Tuning a nanobody against a clostridial copper amine oxidase N-terminal domain protein

The target is a copper amine oxidase N-terminal domain-containing protein from Clostridia.

Target sequence: MTVKVNGKEISFPDQQPYLNKDGRTMVPVRFISESLGAKVSWDEKTKTVTITGKDRAGESRTVKLKIGENKAVINGKAVTFDTRAEFKNGRTMVPLRFVSEVLGAKVTWDQNTKTVDINE

Starting nanobody, numbered sequentially along the chain: QVQLVESGGGVVQAGGSLRLSCAASGSGFDIISLAWYRQAPGNVRRLVAAIQYNGPATNYEDSVRGRFTISRDNAENTVSLQMNSLKPEDTAIYYCNVEYFDERRGKFTQSWGQGTQVTVSS

Co-folded model of the target and the binder:
Amino acid sequence: MTVKVNGKEISFPDQQPYLNKDGRTMVPVRFISESLGAKVSWDEKTKTVTITGKDRAGESRTVKLKIGENKAVINGKAVTFDTRAEFKNGRTMVPLRFVSEVLGAKVTWDQNTKTVDINE
Amino acid sequence: QVQLVESGGGVVQAGGSLRLSCAASGSGFDIISLAWYRQAPGNVRRLVAAIQYNGPATNYEDSVRGRFTISRDNAENTVSLQMNSLKPEDTAIYYCNVEYFDERRGKFTQSWGQGTQVTVSS
């Protein structure tokens, strides 16, 4: 699986996308979010990843997710997934559904090239 | 929308075998992965096996490893579960699940089948 953000391929040097124990395709959230221009921070005390940026309408967007939970909080509002955020080989991994529903970007999939195209 | 139709459930004696099948139909979707889940009475639904649509990766629940084999036929958009050496503990409703890209909505999402009963008598 290849991931492109605004036409540029994202490198995953530590952890490639994988099929997790819930049968979901997991991707590294930091590289994708930073390529979309978001700031990503880690709070060791709460085990929480915070992603701050803007949605497609230009509105401020703050996403919080905690390792081991099956939800993200978007501007204070919970969104639930059917798998949990995972930490693998030093990277926070999220389901593909997170990318299309949470990051505020437009996504397309190319079955022939196995490519996720993410554009703002 | 994707529609999922499961088949192959039934009653079998311990030590026996069954093959489950699930066909995905509809338009405007691209399959990412396919899975079988099961739910025994009084329990939560949990993964049995999963397979990548366009790659070799699989994942199995530990209790079925070596006994169950997940496979796919991409030309028919089907996933199958070969269940060998069945035990009474394998009794459950088995659900097909598909992770896919919805082309019209521009979203990754998933769908469930209606379930098929597998009963293993001792």

All structures and outcomes here are computed predictions, and no binding has been measured.

Q: How does the nanobody mutant I31Q+S33T+A57R compare with the starting design?

A: It scores below the start, which remains the current lead. In the binder's CDR1, the I31 backbone hydrogen-bonds to target Q111 and S33 to the backbone of target G23, while A57 in CDR2 grazes target L19. The mutant cannot be placed reliably on the target, so the cause is unclear.

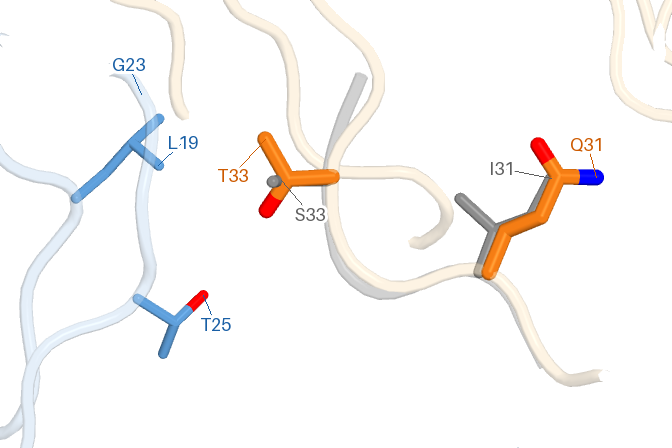
Binder swaps S33T and I31Q with target L19, G23 and T25, showing old side chains in gray, new ones in orange and target residues in blue. The close-ups each come from a single predicted structure, whose polar contacts are dashed; the text counts only contacts that most of the models share.

Q: What happens with S33F+A50M+Y53R?

A: Predicted binding is greatly reduced, and no dependable complex emerges. In the lead, CDR2 residues A50 and Y53 rest against target L19 and Q111, respectively. Enlarging both S33 and A50 may crowd the binder's face, though no single swap can be blamed.

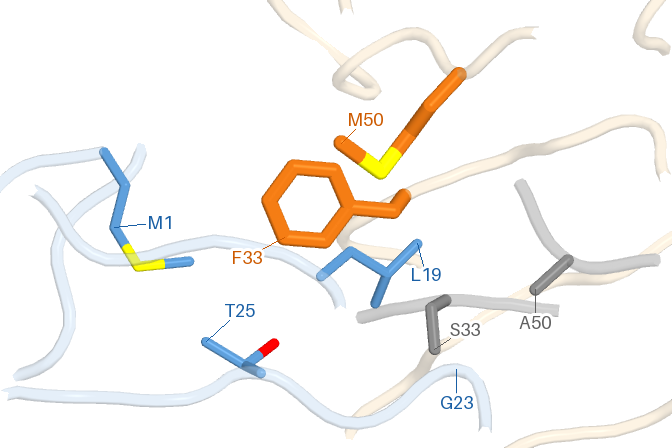
Binder swaps S33F and A50M with target L19, G23 and T25.

Q: How does F101Q+G106F+F108L, all in CDR3, fare?

A: It scores far below the lead, with no clear binding position. Binder F101 normally lies against target V107, T108 and W109, and binder F108 against target L96, V107, W109 and V116. Taking both rings off this largely hydrophobic patch is a likely cause, although bulk at the binder's lightly engaged G106 could contribute.

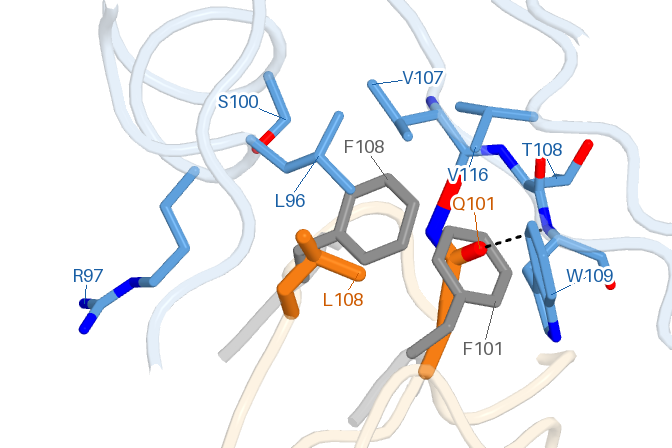
Binder swaps F108L and F101Q with target L96, V107, W109 and V116.

Q: What does I31V+Y53D+E99L do?

A: Predicted binding is sharply reduced, and the placement becomes uncertain. In the lead, E99 in CDR3 leans on target R24 and hydrogen-bonds to the side chain and backbone of target T25. A leucine side chain cannot make such bonds, which may matter, but the other swaps confound the comparison.

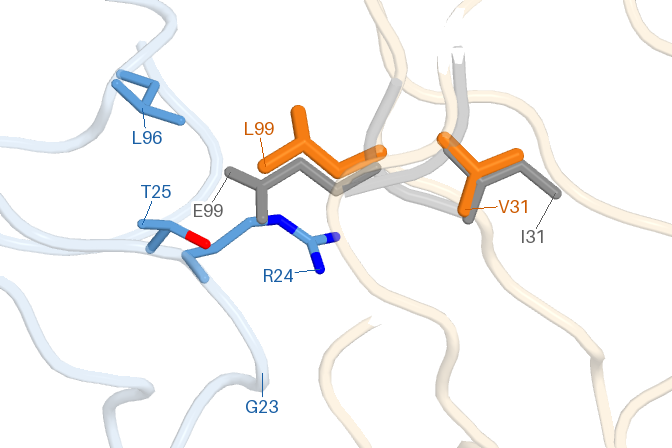
Binder swaps E99L and I31V, overlaid on the earlier design's pose, with target G23, R24, T25 and L96.

Q: What about S33N alone?

A: Predicted binding is improved, and this mutant becomes the current lead. Where serine bonds to the backbone of target G23, asparagine bonds to target T25 and sits against target L19. Its longer, still polar side chain seems to span this space better. Binder A57 also settles against target L19 and binder Q110 against target R24, although Q110 lets go of target D82 and binder E99 loses its bond to the target T25 side chain.

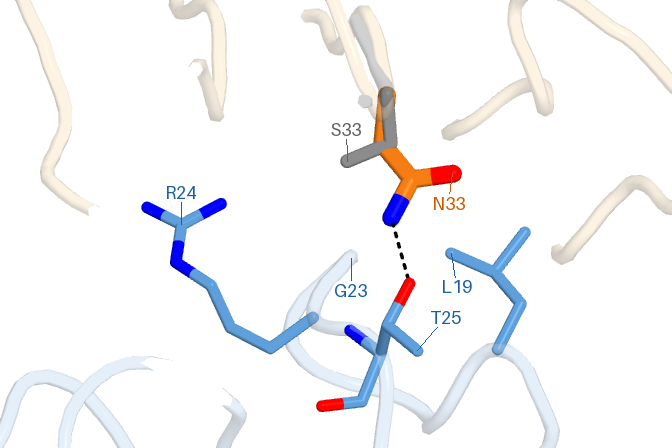
Binder swap S33N with target L19, G23, R24 and T25.

Q: With N33 in place, how does D30S+I51F+Y53L perform?

A: It scores far below the lead and yields no trustworthy pose. In the lead, binder D30 meets target W109 and Q111, while binder I51 only brushes target L19. Position 51 usually faces a nanobody's core, so phenylalanine might distort CDR2, but the contacts do not settle this.

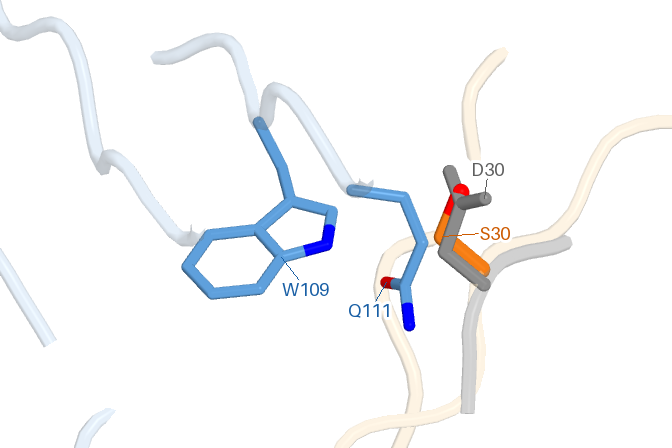
Binder swap D30S with target W109 and Q111.

Q: What is the effect of I31L+N33G+F101Y?

A: Predicted binding is reduced. Binder L31 keeps the backbone bond to target Q111, and binder Y101 adds a hydrogen bond to the backbone of target V107. Glycine, having no side chain, gives up asparagine's contacts with target L19 and T25, a plausible part of the cost.

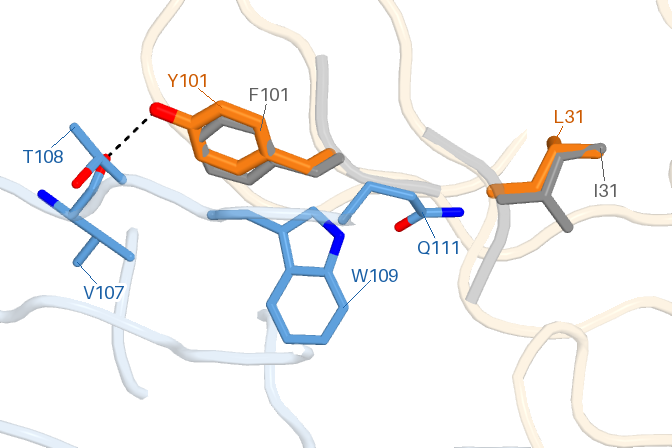
Binder swaps F101Y and I31L with target V107, T108, W109 and Q111.

Q: Where does I32W+N33Y+Q110R land?

A: It scores far below the lead, without a convincing fit. The lead's I32 touches target W109, and its Q110 hydrogen-bonds to target R24. Adjacent large rings may overfill the space under CDR1, and the new arginine could repel target R24.

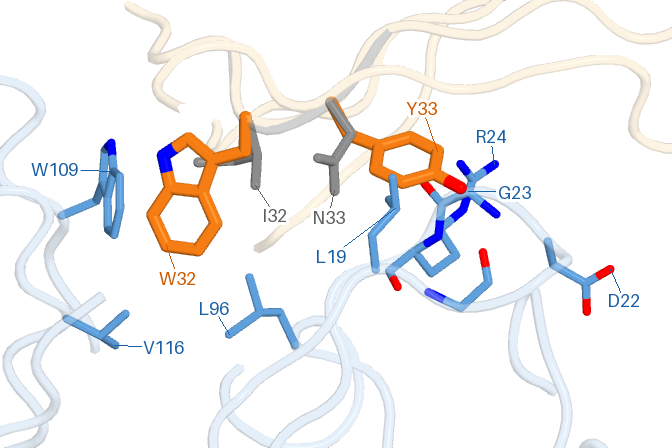
Binder swaps I32W and N33Y, overlaid on the earlier design's pose, with target L19, G23, R24 and W109.

Q: How does I32L+K107Y+F108Y compare?

A: Predicted binding is much reduced, and the binder's position is unresolved. Binder F108 ordinarily nestles among hydrophobic target side chains, where an added hydroxyl could be costly to bury. Reshaping binder I32 beside target W109 is another candidate, and the part played by K107Y cannot be separated.

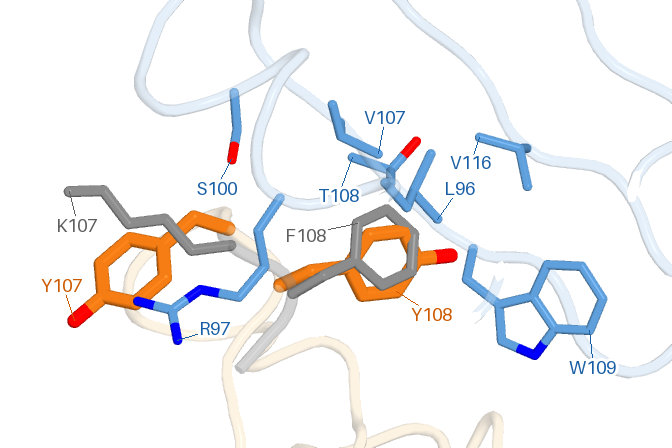
Binder swaps F108Y and K107Y with target L96, S100, V107, W109 and V116.

Q: What does Y53R do by itself?

A: Predicted binding is essentially unchanged, so the lead keeps Y53. Tyrosine rests against target Q111, whereas arginine hardly reaches it. That contact appears dispensable, which points toward the other swaps as the trouble in S33F+A50M+Y53R.

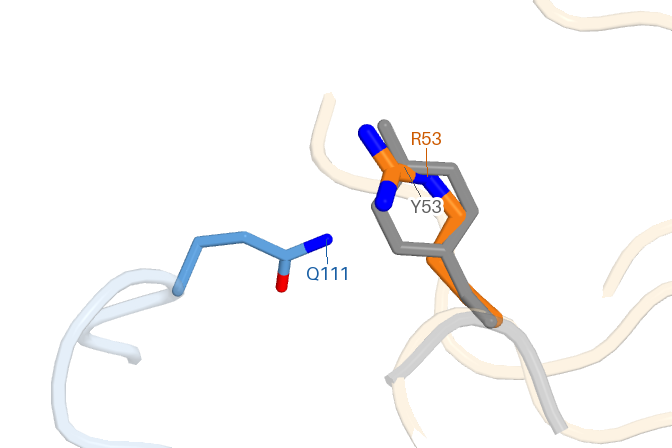
Binder swap Y53R with target Q111.

Q: And N33Y by itself?

A: This mutant scores far below the lead, with no credible docking. One swap is enough here. Asparagine fits between target L19 and T25, and an aromatic ring is probably too large, consistent with the earlier mutants carrying F33 or Y33.

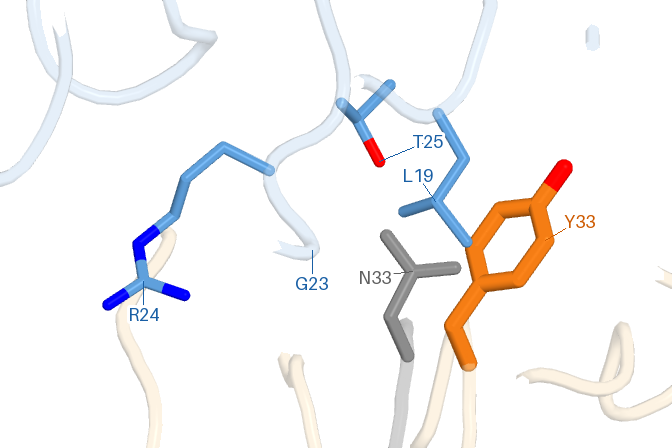
Binder swap N33Y with target L19, G23, R24 and T25.

Q: What comes of I31V+Y53S+F101Y?

A: Predicted binding is reduced. Binder V31 and S53 only skim target Q111, losing the backbone bond and the packing there. Binder Y101 again bonds to the backbone of target V107, yet the combination loses ground.

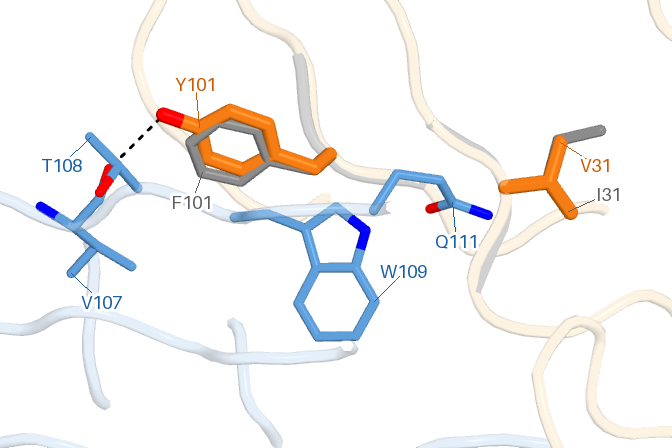
Binder swaps F101Y and I31V with target V107, T108, W109 and Q111.

Q: How does N54S, in CDR2, fare?

A: It scores about level with the lead and is not kept. Serine, like asparagine, lies against target K114 and hydrogen-bonds to it through the binder's backbone. A main-chain bond needs no particular side chain, which may explain the tolerance.

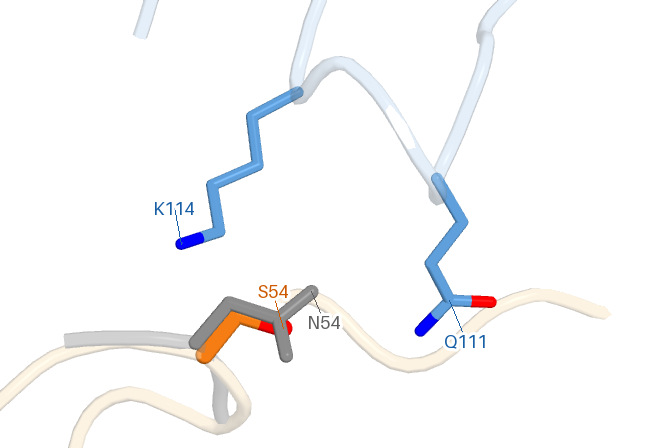
Binder swap N54S with target Q111 and K114.

Q: What happens with N97P+E99S+G106R, in CDR3?

A: The mutant scores below the lead. Proline removes binder N97's hydrogen bond to target R24, and the short serine loses binder E99's hold on target R24 and T25. Binder R106 reaches target K106, bringing positive charges together. Any of these could contribute.

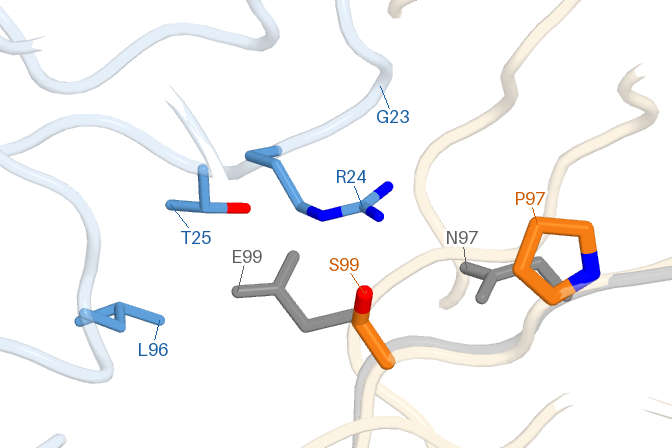
Binder swaps E99S and N97P with target G23, R24, T25 and L96.

Q: What is the effect of D30S+Q52N+E103Y?

A: Predicted binding is improved, and all three swaps join N33 in the current lead. E103 in CDR3 has no lasting target contact, but tyrosine lies against target W109 and hydrogen-bonds to its backbone. Binder S30 retreats from target W109 and Q111, and binder position 52 stays marginal. Target Q111 trades its contacts with binder I31 and Y53 for a bond to binder N54, which loses its backbone bond to target K114. The new ring is a plausible source of the gain, but it is not tested alone.

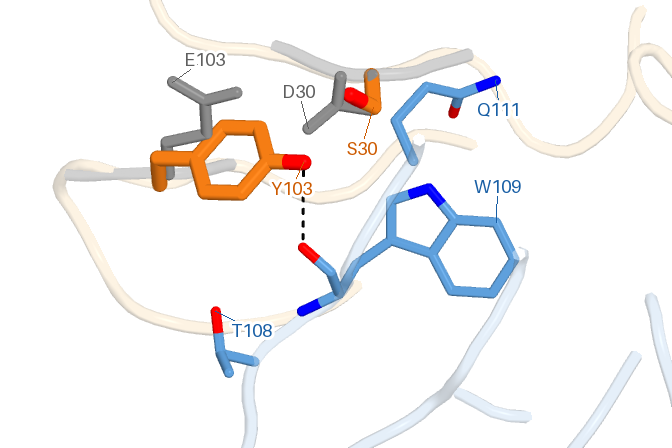
Binder swaps D30S and E103Y with target T108, W109 and Q111.

Q: On that background, how does G55S+K107Y+Q110N perform?

A: It scores above the lead and replaces it. Binder position 55 stays clear of the target, and binder position 107 only grazes target S100. Binder N110 keeps glutamine's contacts with target R24 and adds a hydrogen bond to target D82. The shorter amide may suit these oppositely charged neighbours, although its share of the gain is not isolated.

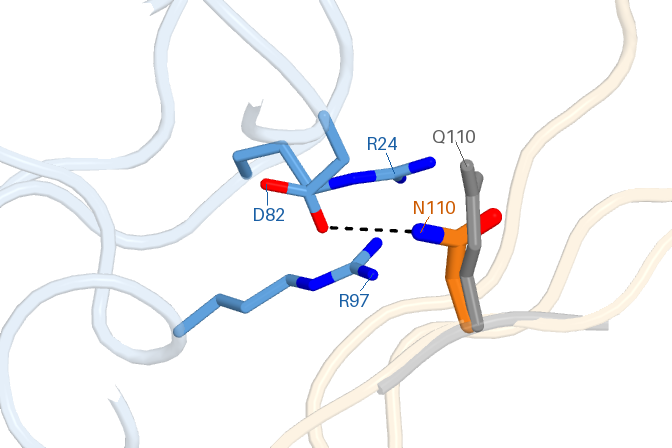
Binder swap Q110N with target R24, D82 and R97.

Q: What does F101Y do alone?

A: Predicted binding is reduced, so the lead retains F101. Tyrosine keeps the packing against target V107, T108 and W109 and adds a bond to the V107 backbone, so the contacts do not explain the drop. Stripping water from the hydroxyl may cost more than the bond returns. Both earlier mutants with this swap also score below their lead.

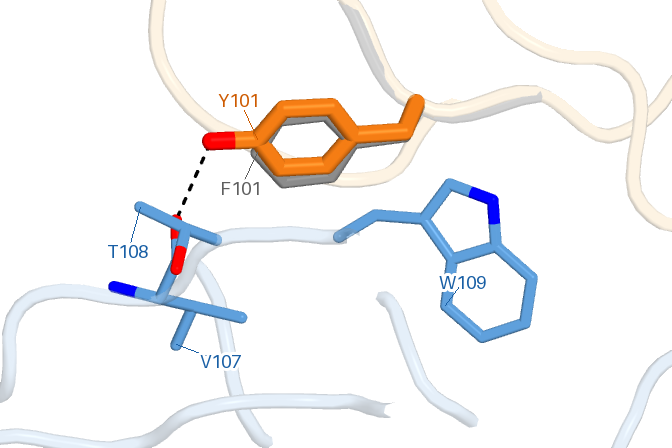
Binder swap F101Y with target V107, T108 and W109.

Q: How does I32L+T58L+F101N compare?

A: It scores far below the lead, with no reliable arrangement of the two proteins. Binder T58 scarcely meets target L19, but binder I32 and F101 both press on target W109. Reshaping one and making the other small and polar probably undermines that hydrophobic contact.

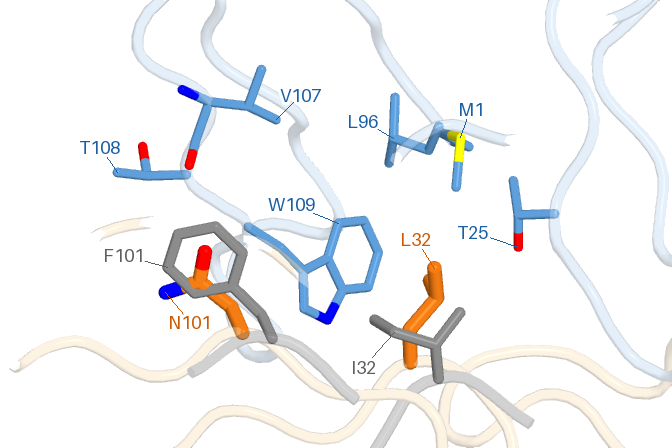
Binder swaps F101N and I32L with target L96, V107, T108 and W109.

The best design overall is D30S+S33N+Q52N+G55S+E103Y+K107Y+Q110N. It scores far above the start, and its interface is predicted with moderate confidence.

Final sequence: QVQLVESGGGVVQAGGSLRLSCAASGSGFSIINLAWYRQAPGNVRRLVAAINYNSPATNYEDSVRGRFTISRDNAENTVSLQMNSLKPEDTAIYYCNVEYFDYRRGYFTNSWGQGTQVTVSS

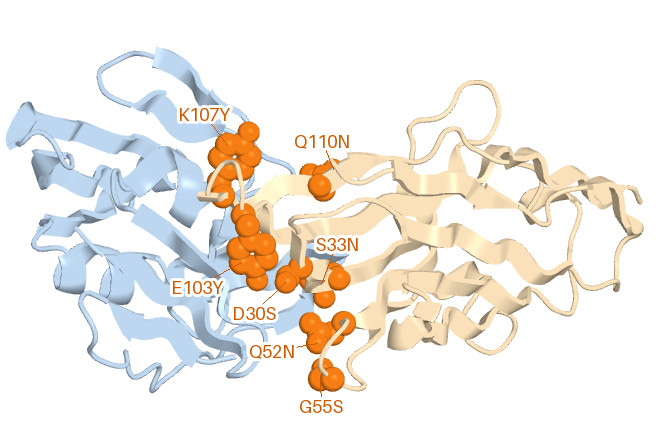
The whole final complex, with the target pale blue, the binder pale orange and side chains that differ from the start as orange spheres.

The predictions favor a binder that covers the target's hydrophobic patch of L96, V107, W109 and V116, using phenylalanines at binder positions 101 and 108, isoleucine at 32 and tyrosine at 103. Around target R24, T25 and D82, they favor hydrogen-bonding side chains: asparagines at binder positions 33, 97 and 110, and glutamate at 99. Binder Y37, L47 and N59 hold the target's N20 to D22 stretch, though no swap tests them.

Single swaps argue most directly against tyrosine at binder positions 33 and 101, while arginine at 53 and serine at 54 are tolerated. Combined swaps suggest, less firmly, avoiding changes to binder I32 and F108, small polar residues at 101, and loss of the polar groups at 97 and 99.